# Antibody variants against the molybdopterin synthase sulfur carrier subunit

The target is the molybdopterin synthase sulfur carrier subunit from Saccharospirillaceae.

Target sequence: MSTYTVKFFARLREQTGTGSLEVPLEDAATLSALKAYLLAQYPQWQGALSGQLLTAVNQTMVSGDQTLKAGDEVAWFPPVTGG

Starting antibody Fv, numbered sequentially along each chain: VH: EVQLVESGGGLVQPGGSLRLSCAASGFTFKSSEMNWVRQAPGKGLEWVGEIGKKAGSYTTHYAESVKGRFTISRDDSKNSLYLQMNSLKTEDTAVYYCARESFYHTGYDTHYTGFDPWGQGTTVTVSS VL: DIVMTQTPLSLSVTPGQPASISCKSSQSFNDIIARTFINWVLQKPGQSPQRLIYELSNRLSGVPDRFSGSGSGTDFTLKISRVEAEDVGVYYCMQHFNGFTFGQGTKLEIK

Predicted starting complex, target first:
């Protein structure tokens, strides 16, 4: 089964209670599908994932939807907040 | 006092199985992600695996060297972490530590600070 | 898996002199959000490991200011400005961007 990895950093790591998760490509093949998929599988993450998230794919920041491939790494960070 | 105490180590033959336990006290165990780390005699630290908390549906992750052979579980009602080791190899000989993921909170963010505390370790010897 | 490579693996230092430990990752940990997920850990003889530095350069409470961490990309360094007898032990870098990986360790001894 082809999978990619989702990683949770900073506050998201604590709020989700895990640092990463393997996602089957066939279940969610785009960033928009990924968020919907995770909220369906983990309704308790609604608070963690419902806001704006900074997203990187393979360590490159992205600003829109994107098709995912097996072996990709999706990193989610909370929004940067100032003092 | 925040404390982790490992037990269940011993001598086992290659191909055998062993179950390690880690008893936690002095903190809210169910609110913490937990890890196993091992250290072979005279060697460095090697991460074995982690288990998330209830919010993460107790998701587990393993180092490639143990994947498929080792299983991490936890019982939040008993403040206990477990490592089931199957199909043991001589390369699995090590001191096994349990360790708690630790975080530092600012008013704006959460920072992962590493493992604290660590237990004192329990020794597993895989030898014919 | 991300590999962390430390050099040197052993270091013998006269008290009061500086020490420098290098850690190189097989993958870049660019500071996408101005944070680098590299920690440093010390295991003193006969003890369980203890934290020194988190997120590249932040000292844990109780860690003397003679310890400093720096780096970027794939290259990271732990420096001790003036080595003391209590600094003896094995130093590990650790990444926590993708799982957890320790370097091989650098044994620091007093000459």

All structures and binding outcomes described here are computed, not measured.

1. Heavy-chain K53N, in CDR-H2, greatly improves predicted binding. The lysine hydrogen-bonds to the backbone of target E14. Asparagine gives this up but still rests against target G17 and keeps the bond between their backbones. Elsewhere, light-chain F97 eases away from target F9. A compact, neutral residue may suit this spot better than a long, charged one, though the contacts alone do not explain the gain. This variant becomes the parent, the design on which further changes are made.

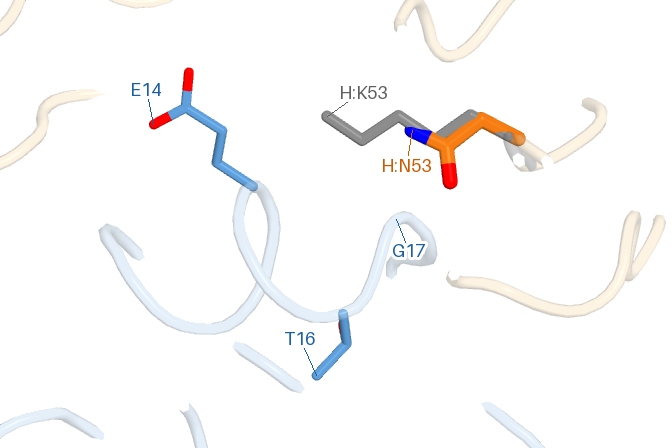
Heavy-chain K53N near target E14, T16 and G17, with the old side chain gray, the new one orange and target residues blue. Only one of the repeated predictions is pictured each time, with dashes for its possible hydrogen bonds; the discussion ignores those that don't recur across predictions.

2. Light-chain F97W, in CDR-L3, leaves predicted binding about unchanged. Phenylalanine only grazes target K7 and F9. Tryptophan lies against target F9, Q59, E73, A75 and F77, and hydrogen-bonds to E73 and, through its backbone, K7. Heavy-chain E33 also meets target T18. A fuller set of contacts does not guarantee a better design, and the parent stays.

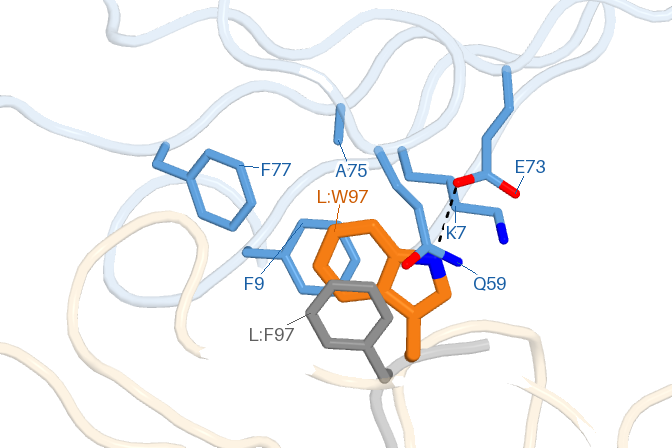
Light-chain F97W with target K7, F9, Q59, E73, A75 and F77.

3. With heavy-chain Y108W, in CDR-H3, the design ranks far worse. The tyrosine rests against G83, the target's last residue. The tryptophan variant cannot be placed reliably on the target, so its contacts are unknown. The larger double ring may be hard to accommodate here, and the change is dropped.

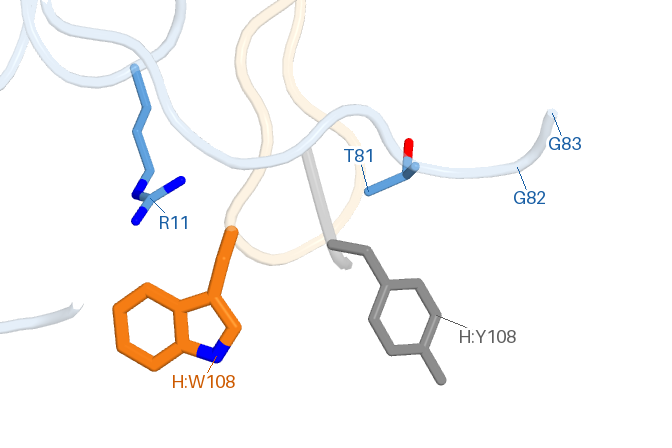
Heavy-chain Y108W with target R11, T81, G82 and G83.

4. Heavy-chain G52T, in CDR-H2, is expected to hurt badly. Glycine sits just within reach of target G17, next to the backbone bond made by heavy-chain N53. Threonine yields no trustworthy model of the complex. Its branched side chain plausibly crowds this close approach or distorts the antibody loop. Glycine stays.

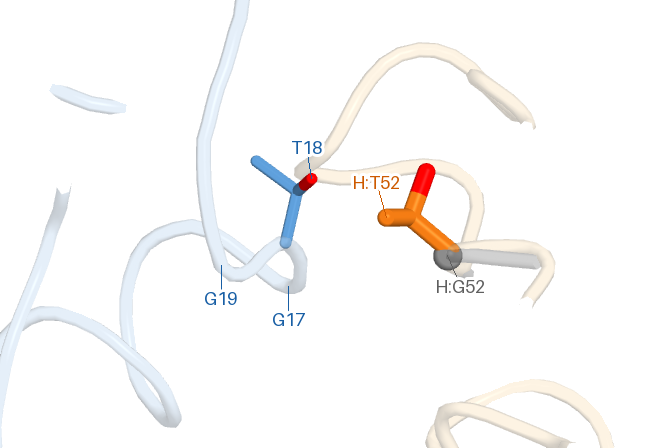
Heavy-chain G52T laid onto the parent's pose, beside target G17, T18 and G19.

5. The modelled interaction gets much weaker with heavy-chain E33D, in CDR-H1. Glutamate forms a salt bridge with target R13 and lies against target G17, while the variant's placement is uncertain. Aspartate keeps the charge on a shorter arm, so it may pay to bury that charge without reaching a partner. The parent is kept.

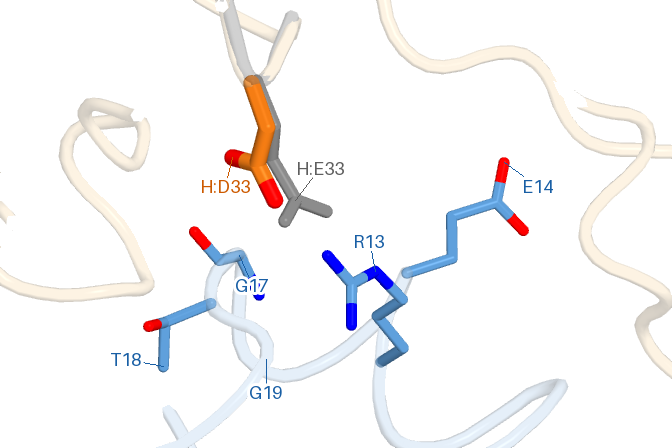
Heavy-chain E33D laid onto the parent's pose, near target R13, E14, G17 and T18.

6. Light-chain N98E, in CDR-L3, has a strongly negative predicted effect. Asparagine hydrogen-bonds to target K7. Glutamate could in principle pair with that lysine, but the acidic target E73 is also nearby and might repel it. With no dependable structure for the variant, that remains a guess. The change is dropped.

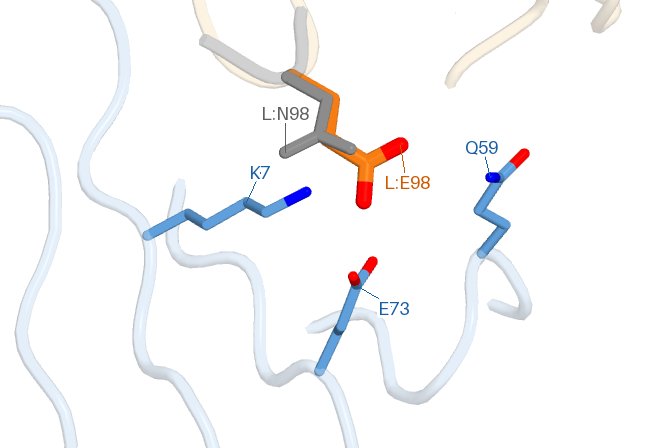
Light-chain N98E overlaid on the parent's pose, with target K7, Q59 and E73.

7. Light-chain N98W sharply reduces predicted binding. Again no reliable complex emerges, so the fate of the bond to target K7 cannot be seen. Since an acid and a neutral aromatic both fare poorly, charge cannot be the whole explanation; the position may need asparagine's small size and polar amide. Asparagine stays.

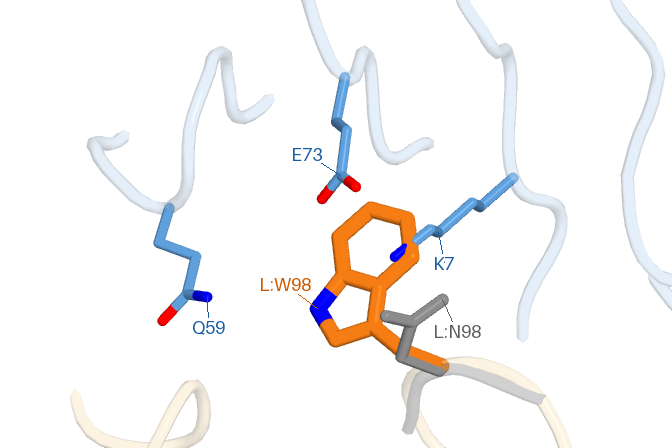
Light-chain N98W overlaid on the parent's pose, with target K7, Q59 and E73.

8. Heavy-chain E33L ranks better and becomes the parent. Leucine forfeits the salt bridge to target R13, keeps contact with target G17 and adds T18. Meanwhile, light-chain N30 gains a hydrogen bond to target Q59, and light-chain I32 meets target F77. Read alongside aspartate, this suggests that a nonpolar fit against the target loop is worth more here than a negative charge.

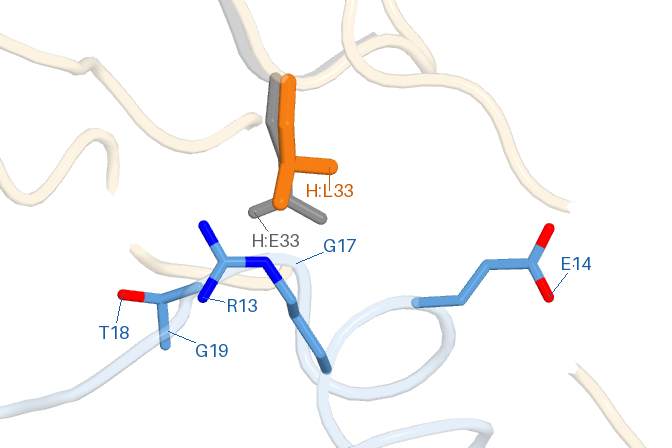
Heavy-chain E33L with target R13, E14, G17, T18 and G19.

9. Predicted binding is essentially unchanged by heavy-chain Y108F. In this parent, tyrosine only brushes target T81, and phenylalanine is similarly loose against T81 and G82. Light-chain N30 loses its bond to target Q59. The tyrosine hydroxyl appears dispensable, but removing it brings no advantage, so the parent stands.

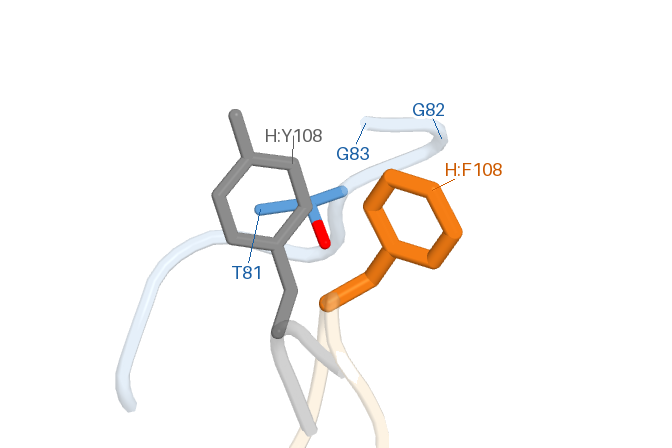
Heavy-chain Y108F beside target T81, G82 and G83.

10. Heavy-chain F103Y, in CDR-H3, is expected to hurt. Both rings lie against R13 and E14 on the target helix, and tyrosine adds a hydrogen bond to R13. Target Q59 gains bonds to the backbones of light-chain S28 and N30 while losing the one to the N30 side chain. The contacts do not explain the decline; perhaps the hydroxyl costs more to strip of water than its bond repays. Phenylalanine stays.

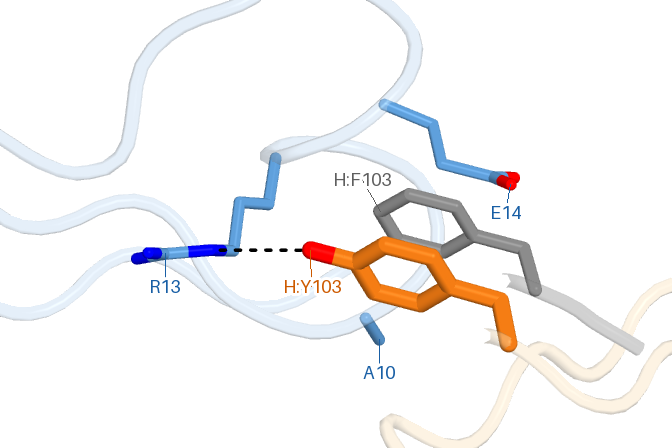
Heavy-chain F103Y with target A10, R13 and E14.

11. Light-chain F97W, now on the parent carrying heavy-chain L33, ranks about the same. Tryptophan again replaces glancing contacts with broad coverage of target F9, Q59, E73, A75 and F77, plus bonds to K7 and E73. Light-chain N30 loses its bond to target Q59 and light-chain I32 leaves target A56, possibly offsetting the additions. The change is not kept.

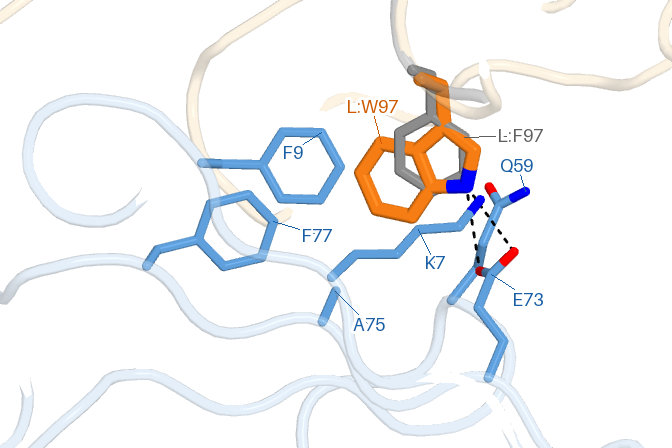
Light-chain F97W among target K7, F9, Q59, E73, A75 and F77.

12. The predicted effect of light-chain S28E, in CDR-L1, is neutral. Serine and glutamate each make only marginal contact with target Q59, and light-chain I32 loses its contact with that residue. This side chain seems too peripheral for the added charge to matter. The parent is retained.

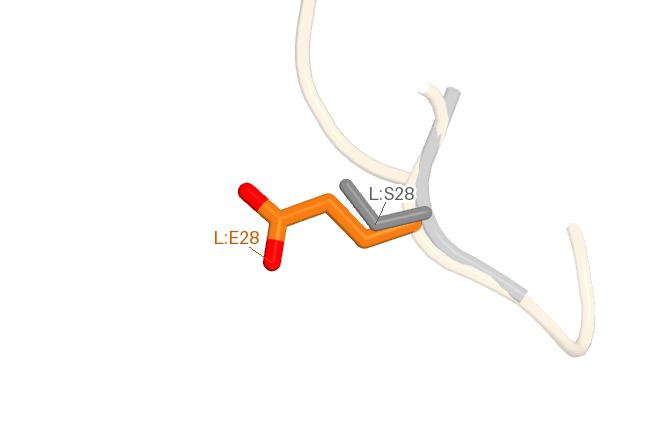
Light-chain S28E, with no target residue close enough to be drawn.

13. Heavy-chain Y108L leaves the modelled interaction about as strong as before. Leucine, like tyrosine, only skims target T81. Heavy-chain D109 gains a hydrogen bond to T81 and heavy-chain Y112 meets target R13, while light-chain N30 loses its bond to target Q59 and light-chain I32 leaves target A56. Position 108 apparently needs no aromatic ring, although tryptophan suggests a size limit. The parent stays.

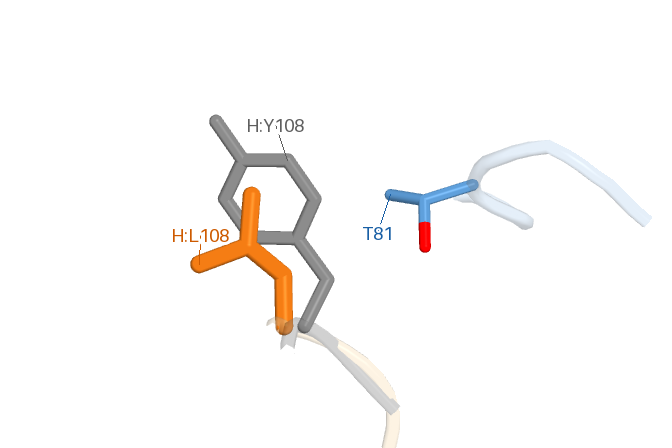
Heavy-chain Y108L beside target T81.

14. Light-chain F37I, in CDR-L1, improves predicted binding. Phenylalanine touches target F9 and F77, whereas isoleucine touches only F9. The backbones of light-chain S28 and N30 now bond to target Q59, replacing the earlier N30 bond, and heavy-chain Y112 meets target R13. Light-chain I32 loses contact with target A56 and Q59. The smaller hydrophobic residue may let the loop settle better against the target's aromatic strand surface. This variant becomes the parent.

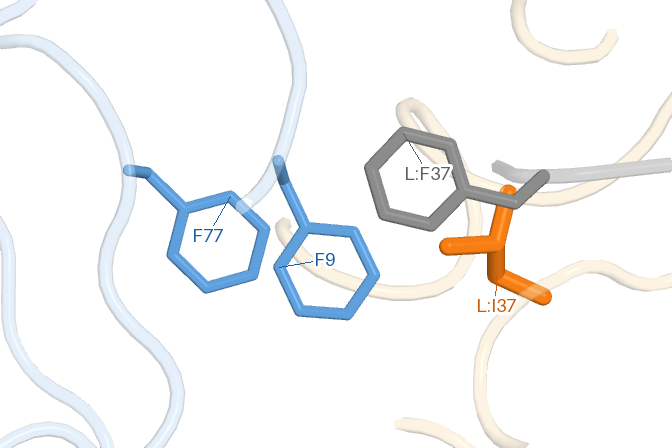
Light-chain F37I with target F9 and F77.

15. Heavy-chain E101D, in CDR-H3, ranks level with the parent. Both acids form a salt bridge with target R13, which probably explains the tie. The same shortening is predicted to be very costly at heavy-chain position 33, so whether a change is conservative depends on its surroundings. Glutamate is kept.

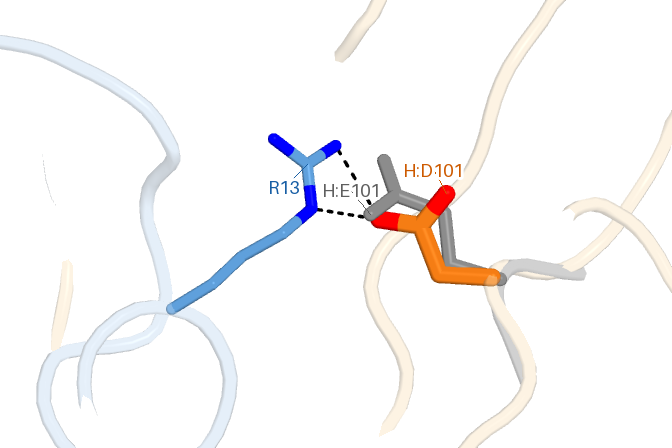
Heavy-chain E101D beside target R13.

16. On the parent carrying light-chain I37, light-chain F97W leaves predicted binding unchanged. Here phenylalanine already lies against target K7, F9 and E73, with a backbone hydrogen bond to K7. Tryptophan preserves these and reaches target Q59 and A75 as well. Its extra surface brings no clear benefit on any parent tested, and it is not adopted.

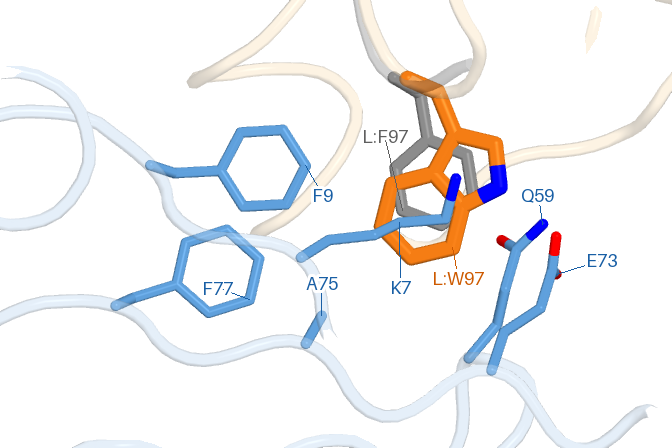
Light-chain F97W near target K7, F9, Q59, E73, A75 and F77.

17. Light-chain F97Y is expected neither to help nor to hurt. Tyrosine keeps phenylalanine's contacts and adds a hydrogen bond to target E73, while light-chain N98 gains one to target K7. Such bonds may simply replace ones that these groups would otherwise make with water. The parent stands.

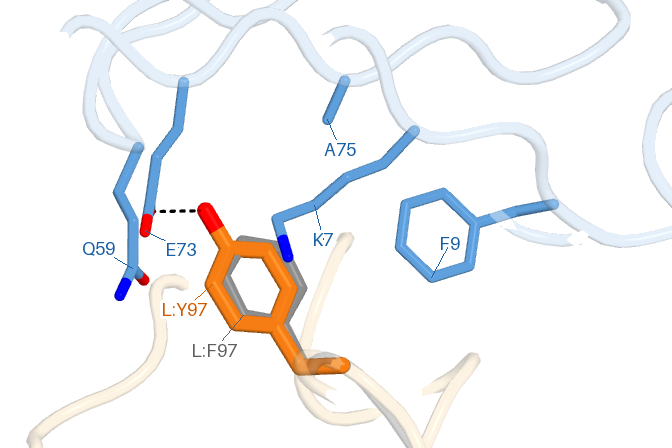
Light-chain F97Y with target K7, F9, Q59, E73 and A75.

18. With heavy-chain D109S, in CDR-H3, predicted binding holds steady. Aspartate and serine both sit at the fringe of target T81, suggesting that the charge contributes little at this edge of the interface. The change is not carried forward.

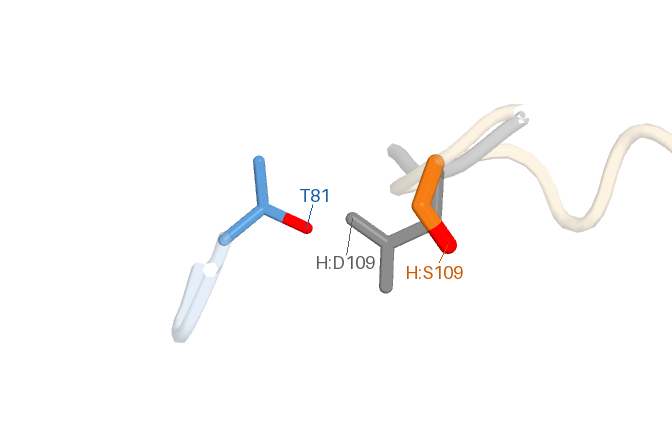
Heavy-chain D109S beside target T81.

The best design overall is variant 14, which combines heavy-chain K53N and E33L with light-chain F37I. It ranks far better than the start, and its interface is predicted with confidence.

Final sequence: VH: EVQLVESGGGLVQPGGSLRLSCAASGFTFKSSLMNWVRQAPGKGLEWVGEIGNKAGSYTTHYAESVKGRFTISRDDSKNSLYLQMNSLKTEDTAVYYCARESFYHTGYDTHYTGFDPWGQGTTVTVSS VL: DIVMTQTPLSLSVTPGQPASISCKSSQSFNDIIARTIINWVLQKPGQSPQRLIYELSNRLSGVPDRFSGSGSGTDFTLKISRVEAEDVGVYYCMQHFNGFTFGQGTKLEIK

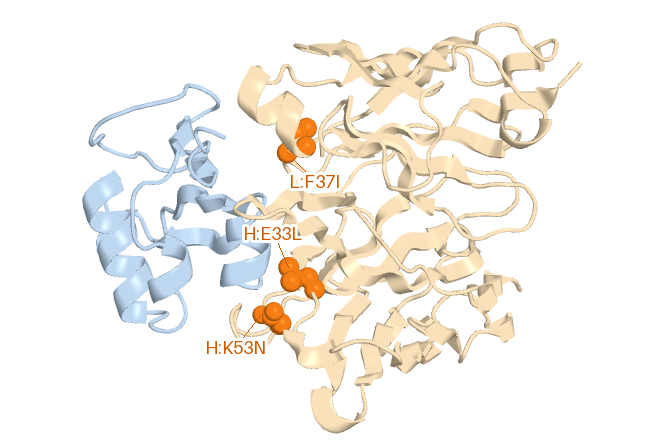
The whole final complex, with the target pale blue, the antibody pale orange and side chains that differ from the start as orange spheres.

Along the target's T16 to S20 stretch, the predictions favor a close fit with compact, uncharged residues: leucine at heavy-chain 33, glycine at 52 and asparagine at 53. Heavy-chain N53 and G56 bond backbone to backbone with target G17 and T16. Heavy-chain T59 and H61 bond to target T18 and S20, and the heavy-chain A55 backbone engages target Q44 and W45.

At the target helix, the favored design pairs target R13 with heavy-chain acids E50 and E101, the latter replaceable by aspartate. Heavy-chain F103 and Y112 supply rings against that arginine, and heavy-chain H105 bonds to target E14. Around target F9 and F77, the predictions favor hydrophobic light-chain contacts, including I33, isoleucine over phenylalanine at 37, and any of the tested aromatics at 97. The CDR-L1 backbone holds target Q59.

The predictions argue against aspartate at heavy-chain 33, threonine at 52, lysine at 53, tyrosine at 103 and tryptophan at 108, and against glutamate or tryptophan at light-chain 98. They favor side chains that fit this surface over those that merely add bulk or hydrogen bonds.